# Fitting a helical minibinder to a uracil-DNA glycosylase-like domain

How do you grip a surface that mixes charged side chains, exposed backbone and nonpolar patches? Polar groups need partners to replace the water they lose, while nonpolar groups need a close fit. This site on a uracil-DNA glycosylase-like domain-containing protein poses both problems to an 89-residue minibinder. Every structure and outcome here is computed, and none is measured.

Target sequence: MSELQILIRHIRQEAEREPFPLDSPIYEQAGKDALEPILFGGNLGGQLCFFGRDLGADEVRQGQPLIGAAGRLVRKGFFEAWQGRAPRGQDDLQTVCQRILLTNTVPYKPPENKAYSVKVKERFRPFVEQLLVCHWQGRQIITLGTEAFKWFAPYGPRGQLDEFFQGGDRYESSLDVLIKAKTAAGKSSQKIVKLMPLPHPSPLNKRYYGQFPQMLQRRLAEIAF

Starting binder: GREEEIARMRRELEEYIPKLFRNLIADLREYLRRIRAILNSPRANTRDMINEILFLIEMMYMAVRDYFNAKAAYRKYNREEIEEFRRRE

A model of the two together, with the target as the first chain:
């Protein structure tokens, strides 16, 4: 069994250990096992990761992160930056998964569209750390929304992420953090990553919803992927 | 006061929904423009043409679905914010 398969098994075992909020109706309607994690999509060898807050209903149905409305904006924008043209079919959008990693703070869908509590995020943090540090080969993370960005707060000096985010140029700047994790065997490991926040591409984000595609293009123009 | 703030919250809803609708219409017009462009300059491979048109139709469907979901979510969020504001001492 690979270390990645062991990680996925450990996530399931943690989910089985104690109940936590799940969108059980969505999992049932999709015919999916609610305890089977949806940890990541795309390519662990990619240079860039898109890091979101929560899975949505479309993500459960498809078994992949970032495949719903927000994910379509991300995948379309990435394809356009990468290939210099609009996607012409599903095959074009699928090729995006060859280039990037897609993941979230928690590998399960919360009930309705509510965020998971800090307690649930911290419960699953060791596994997401292991993915990012021990299995993913890249070092560049675009975070989607404030909660996804602030998930990285433990990996810097106290207040660092808050101070960075108060800056008027937060969506044009980057911040390096050192993520610490343990392998499946319990061995300590670490990785420096560059965080590049963007607003969440939700229609509830009135200030940034219409601007998100342009903001994504500006980020992608300045980085290797 | 409180009633003025509630009125402001309601005006924000009335002002934002039309922006969401205009965004939807712009997206649909762009997808339709691309369908017309394909039909006006046909490629030799008919399967490729039809597959791209079907993809664009699916994108139009998703845009409409996303609009109605966003409108419903925003109305729910706005209602909840007003209720929370009223409970505040």
């Amino acid at each position: 069994m690979s270390e990645l398969q062991i990680l996925i098994r450990h996530i399931r075992q943690e989910a089985e250990r104690e109940p936590f909020p799940l969108d059980s109706p969505i999992y049932e309607q999709a015919g999916k096992d609610a305890l089977e994690p949806i940890l990541f999509g795309g390519n662990l060898g990619g240079q860039l990761c898109f890091f979101g807050r929560d899975l949505g209903a479309d993500e459960v149905r498809q078994g992949q992160p970032l495949i719903g409305a927000a994910g379509r904006l991300v995948r379309k924008g990435f394809f356009e930056a990468w290939q210099g043209r609009a996607p012409r079919g599903q095959d074009d959008l699928q090729t995006v998964c060859q280039r990037i990693l897609l993941t979230n703070t928690v590998p399960y869908k919360p009930p309705e569209n509510k965020a998971y509590s800090v307690k649930v995020k911290e419960r699953f943090r060791p596994f997401v750390e292991q993915l990012l540090v021990c299995h993913w080969q890249g070092r560049q993370i675009i975070t989607l929304g404030t909660e996804a960005f602030k998930w990285f707060a433990p990996y810097g000096p106290r207040g660092q992420l808050d101070e960075f985010f108060q800056g008027g140029d937060r969506y044009e700047s980057s911040l390096d953090v050192l993520i610490k994790a343990k392998t499946a065997a319990g061995k300590s490991s670490q990785k420096i990553v560059k965080l590049m926040p963007l607003p969440h591409p939700s229609p509830l984000n009135k200030r940034y919803y219409g601007q998100f595609p342009q903001m994504l293009q500006r980020r992608l123009a300045e980085i290797a992927f | 006061g409180r009633e003025e703030e509630i009125a402001r919250m309601r005006r924000e809803l009335e002002e934002y929904i039309p922006k969401l609708f205009r965004n939807l219409i712009a997206d649909l017009r762009e997808y339709l423009r691309r369908i017309r462009a394909i039909l006006n300059s046909p490629r030799a491979n008919t399967r490729d043409m039809i597959n791209e048109i079907l993809f664009l139709i699916e994108m139009m469907y998703m845009a409409v679905r996303d609009y109605f979901n966003a409108k419903a979510a925003y109305r729910k969020y706005n209602r909840e914010e007003i209720e929370e504001f009223r409970r505040r001492e």

Each candidate makes one or more changes to the running best, which is initially the starting binder.

## The second helix and its neighbors

Problem: Binder Phe55 lies against the target stretch from Pro87 to Gln90, plus Leu93. What does p.Phe55Asn do?

Solution: Predicted binding is reduced, and no reliable pose emerges. A small polar amide probably cannot replace the ring's broad packing surface.

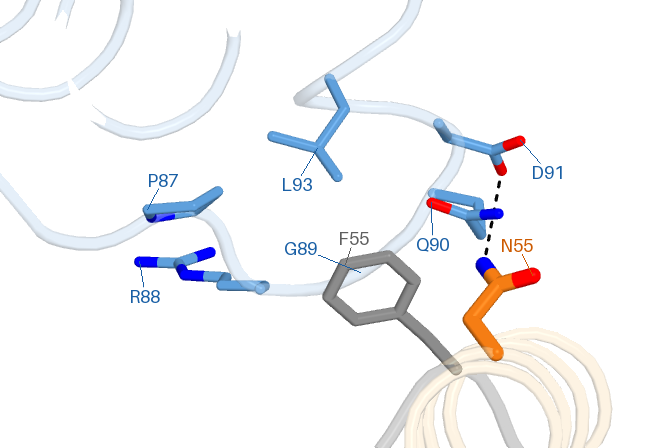
The change p.Phe55Asn beside target Pro87 to Asp91 and Leu93, with the old side chain gray, the new one orange and target residues blue. In every panel, a dashed line is a polar contact in that particular model; the text follows the consensus of the predictions, so the two can differ.

Problem: Binder Met62 rests against target Arg72. How does p.Met62Leu fare?

Solution: It comes out ahead in the prediction and becomes the running best. Leu62 keeps the same partner, so the contacts do not explain the gain, though a less flexible side chain may cost less to hold still.

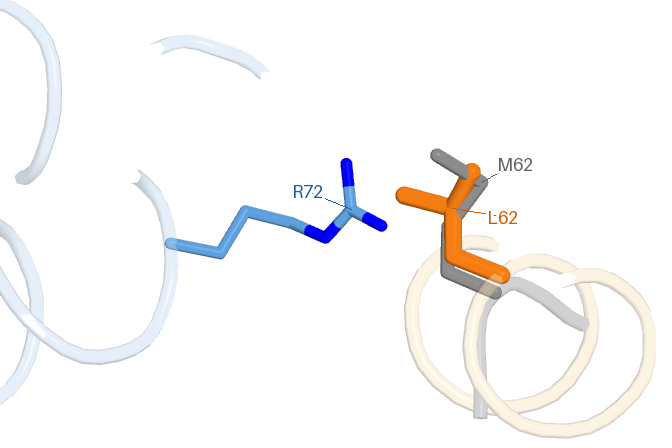
The change p.Met62Leu next to target Arg72.

Problem: Binder Arg34 hydrogen-bonds to the backbone of target Pro87, and binder Glu52 leans on target Arg88. Binder Asp66 touches target Ala69, forms a salt bridge with Arg72 and sits near the like-charged Asp58. What follows from p.Arg34Ala/p.Glu52Gln/p.Asp66Ile?

Solution: Predicted binding is far weaker, with no dependable pose. Losing a hydrogen bond and a salt bridge is a plausible cause, but no single change can be blamed.

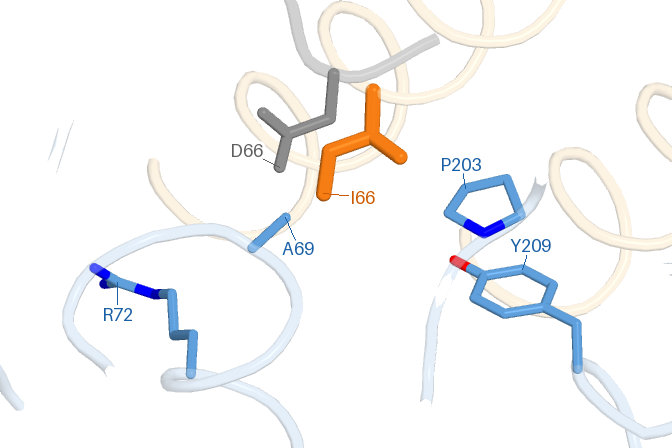
The change p.Asp66Ile among target Ala69, Arg72, Pro203 and Tyr209.

Problem: Binder Tyr74 contacts target Leu204 and hydrogen-bonds to target Lys206. What happens with p.Tyr74Leu?

Solution: The candidate scores far below the running best, and its placement is uncertain. Leucine cannot make that hydrogen bond, on which this particular design may rely.

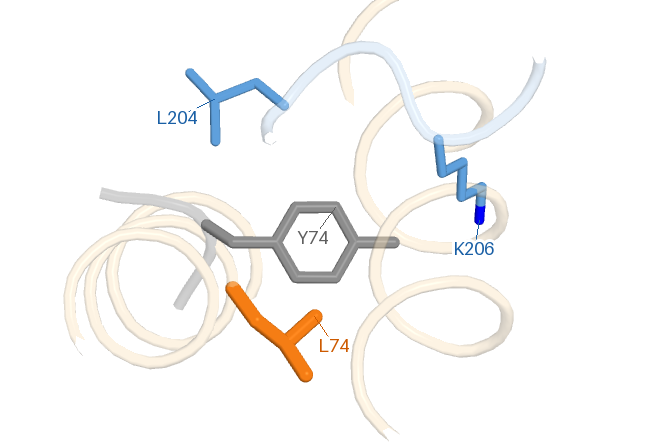
The p.Tyr74Leu variant laid onto the earlier pose, by target Leu204 and Lys206.

Problem: Binder Glu52 meets target Arg88, and binder Ala73 grazes target Asn113 and Leu204. Binder Arg65 pairs with target Asp58, near the positive Arg61 and Arg72. What does p.Glu52Trp/p.Arg65Tyr/p.Ala73Ile do?

Solution: It is predicted to destabilize the complex greatly, leaving no trustworthy pose. Added bulk or the lost salt bridge could be responsible.

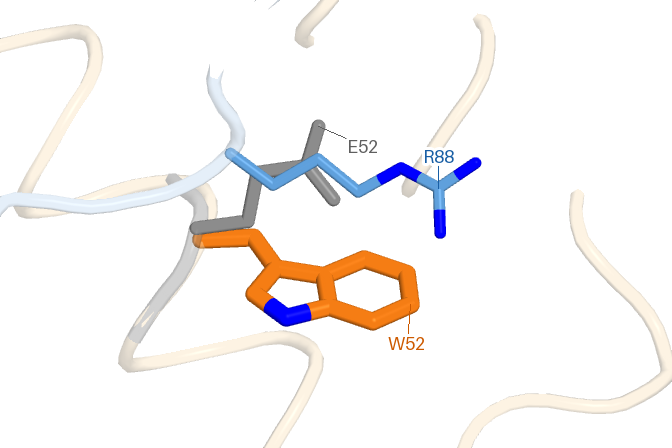
The change p.Glu52Trp near target Arg88, with the variant laid onto the earlier pose.

Problem: Binder Met59 only brushes target Gln90. Does p.Met59Thr matter?

Solution: Predicted binding is essentially unchanged, so Met59 stays. Threonine finds no lasting partner, suggesting that the original contact contributes little.

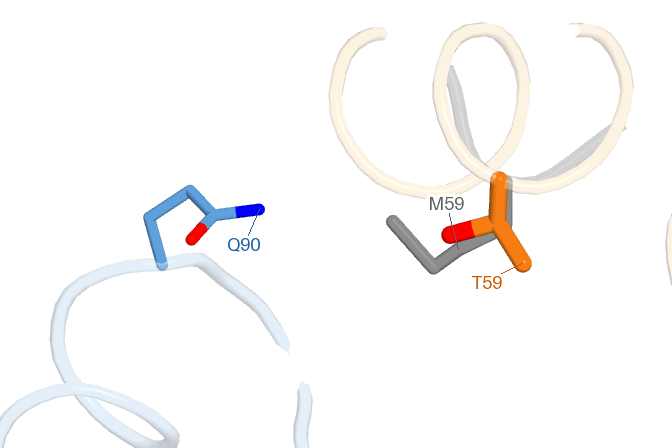
The change p.Met59Thr beside target Gln90.

## The target surface from Pro203 to Gly210

Problem: Asn23, on the binder's first helix, just reaches target Tyr209. What is the effect of p.Asn23Phe?

Solution: Predicted binding is much stronger, making this the running best. Phe23 settles against target Tyr209 and Gly210. Glycine has no side chain, which probably lets the ring lie close to the helix while covering the tyrosine.

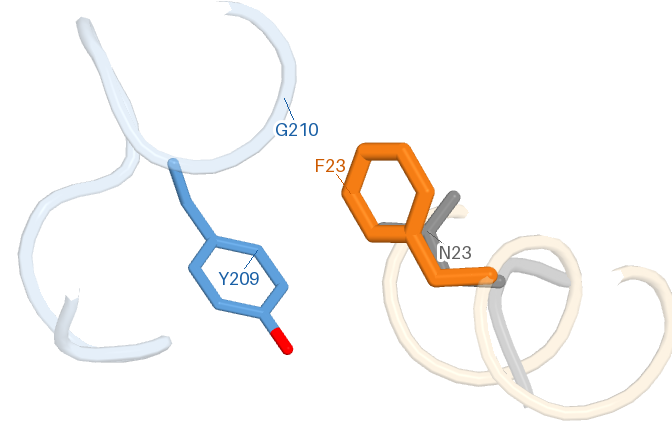
The change p.Asn23Phe by target Tyr209 and Gly210.

Problem: Binder Tyr74 now lies against target Leu204 and Lys206 without the hydrogen bond. How does p.Tyr74Gln compare?

Solution: It scores about level and is not kept. Gln74 still touches Leu204, while binder Glu12 loses its salt bridge to target Lys206. With Phe23 present, the binder may depend less on this tyrosine.

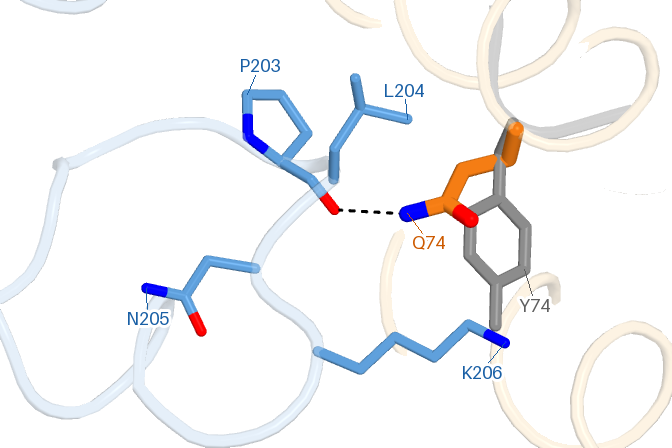
The change p.Tyr74Gln along target Pro203 to Lys206.

## The target patch around Gly89

Problem: Binder Phe55 still spans target Pro87 to Gln90 and Leu93. What comes of the nonpolar swap p.Phe55Leu?

Solution: Predicted binding is sharply reduced. Leu55 only skims target Arg88 and Gly89, and binder Glu52 and Glu58 lose contacts, although binder Met59 and Leu62 gain some. Hydrophobicity alone appears insufficient here.

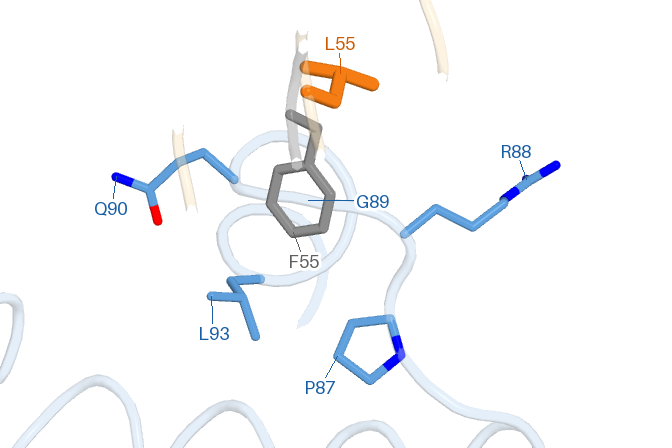
The change p.Phe55Leu against target Pro87 to Gln90 and Leu93.

Problem: On the same patch, p.Phe55Tyr adds a hydroxyl to the ring. How does the complex respond?

Solution: Predicted binding holds steady, and Phe55 stays. Tyrosine reaches the same target residues, presumably because it presents the same flat face.

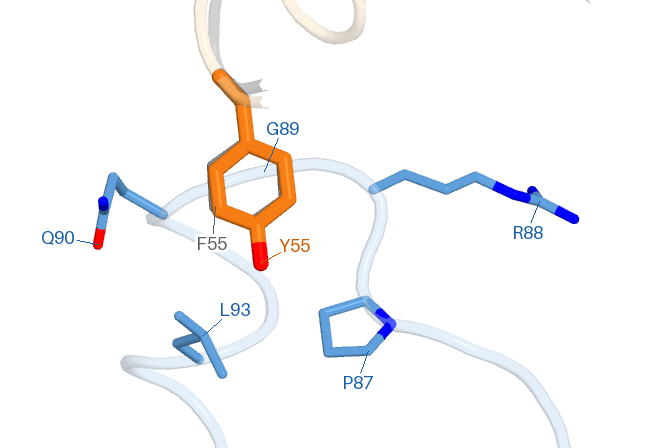
The change p.Phe55Tyr with target Pro87 to Gln90 and Leu93.

Problem: Binder Glu58 hydrogen-bonds to target Gln90. Where does p.Glu58Leu land?

Solution: It roughly ties in the prediction and is not carried forward. Leu58 rests on Gln90, so packing may offset the lost bond.

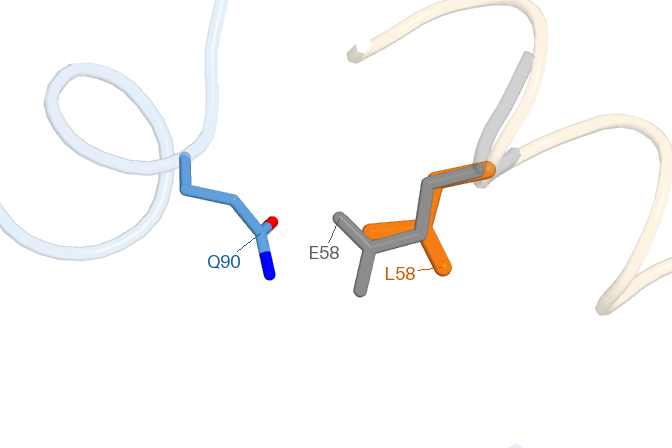
The change p.Glu58Leu next to target Gln90.

Problem: With p.Phe55His, a different ring replaces the one covering target Pro87 to Gln90 and Leu93. What results?

Solution: The candidate comes out behind in the prediction. His55 makes only glancing contact with target Arg88, Gly89 and Asp91, while binder Met59 leans on target Gln90 and Leu93. The smaller, more polar ring probably covers this patch less well.

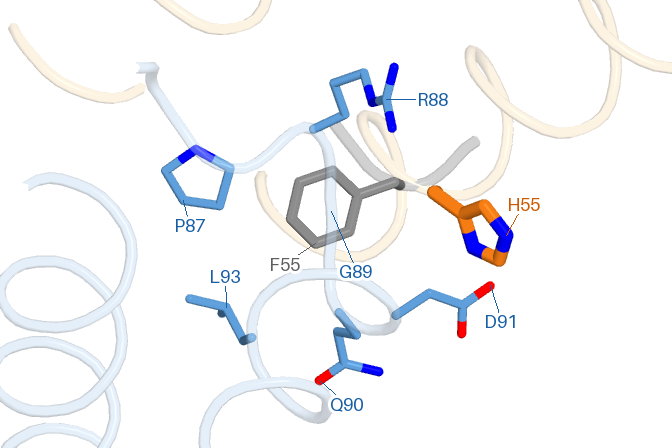
The change p.Phe55His near target Pro87 to Asp91 and Leu93.

## Around target Asn113 and Leu204

Problem: Binder Ala73 touches target Leu204, binder Tyr74 touches target Leu204 and Lys206, and binder Tyr77 has no consistent partner. What does p.Ala73Glu/p.Tyr74Leu/p.Tyr77Gln do?

Solution: Predicted binding is improved, and all three changes enter the running best. Glu73 hydrogen-bonds to target Asn113 while touching Leu204, Leu74 keeps the tyrosine's partners, and Gln77 brushes Asn113 and Leu204. The new bond may help, but no change is isolated. Alone in an earlier design, p.Tyr74Leu scores far below its parent, so its effect seems to depend on context.

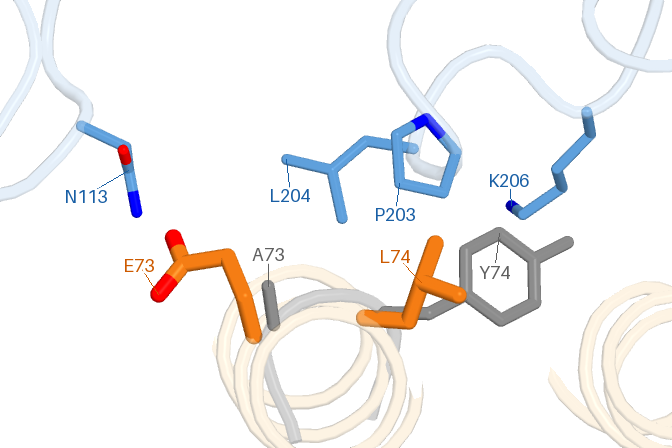
The changes p.Tyr74Leu and p.Ala73Glu among target Asn113, Pro203, Leu204 and Lys206.

Problem: Binder Glu73 bonds to target Asn113 and lies against Leu204. What about p.Glu73Thr?

Solution: Predicted binding is about the same, and Glu73 remains. Threonine preserves both the hydrogen bond and the packing, suggesting that the negative charge is dispensable.

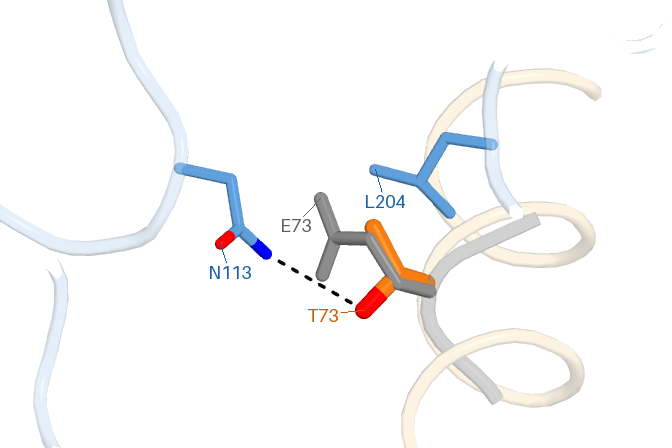
The change p.Glu73Thr by target Asn113 and Leu204.

## Across both binder helices

Problem: Binder Phe55 covers the patch around target Gly89, binder Met59 grazes target Gln90 and Leu93, and binder Arg65 pairs with target Asp58 near Arg61 and Arg72. How does p.Phe55Ile/p.Met59Phe/p.Arg65Asp fare?

Solution: It falls far behind in the prediction. Ile55 contacts only Gly89, Phe59 meets Gly89 and Leu93, and Asp65 has no stable partner. The new ring apparently cannot offset the lost packing and salt bridge, though the effects cannot be separated.

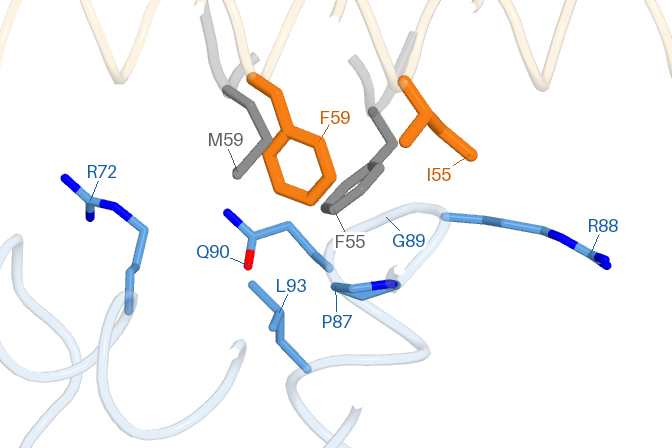
The changes p.Phe55Ile and p.Met59Phe with target Arg72, Pro87 to Gln90 and Leu93.

Problem: Binder Phe23 sits on target Tyr209 and Gly210. What does p.Phe23Met bring?

Solution: Predicted binding barely moves, so Phe23 is retained. Met23 keeps only the Tyr209 contact, suggesting that nonpolar packing on that tyrosine is what counts.

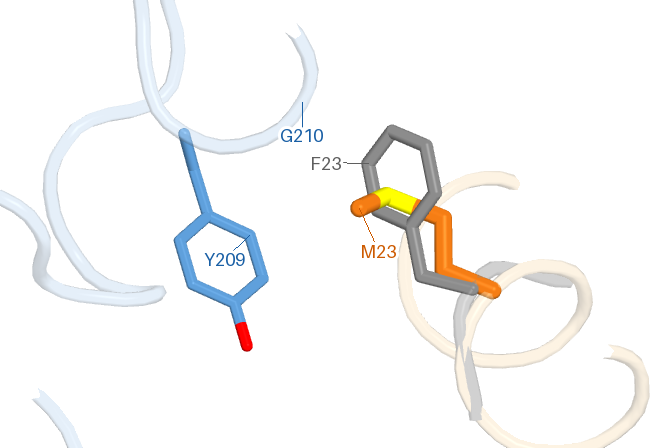
The change p.Phe23Met beside target Tyr209 and Gly210.

## The whole interface

The overall best carries p.Asn23Phe/p.Met62Leu/p.Ala73Glu/p.Tyr74Leu/p.Tyr77Gln. Its interface is confidently modelled, and its predicted binding is far stronger than the starting binder's.

Final binder: GREEEIARMRRELEEYIPKLFRFLIADLREYLRRIRAILNSPRANTRDMINEILFLIEMMYLAVRDYFNAKAELRKQNREEIEEFRRRE

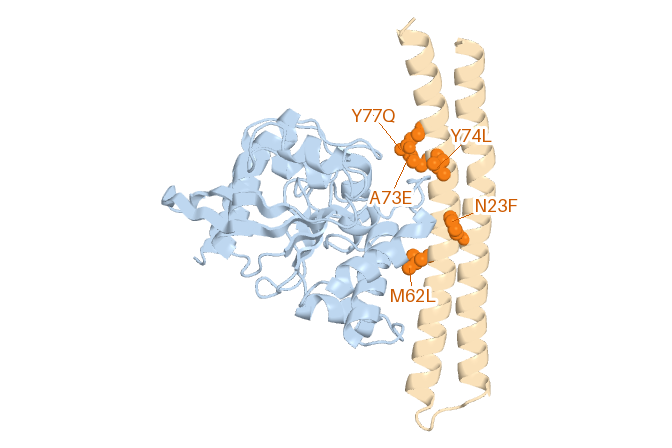
The final complex, with the target pale blue, the binder pale orange and side chains that differ from the start as orange spheres.

The predictions favor two anchors on the binder: phenylalanine or tyrosine at position 55, across the patch around target Gly89, and a sizeable nonpolar residue such as phenylalanine or methionine at 23, against target Tyr209. They prefer leucine to methionine at 62 and accept glutamate or threonine at 73 as a partner for target Asn113. Positions 58 and 59 each tolerate the single change tried.

They disfavor asparagine, histidine or leucine at 55, and support leucine at 74 only alongside the other retained changes. Keeping binder Arg34, Arg65 and Asp66 also looks prudent, although the evidence for their polar contacts comes only from combined changes.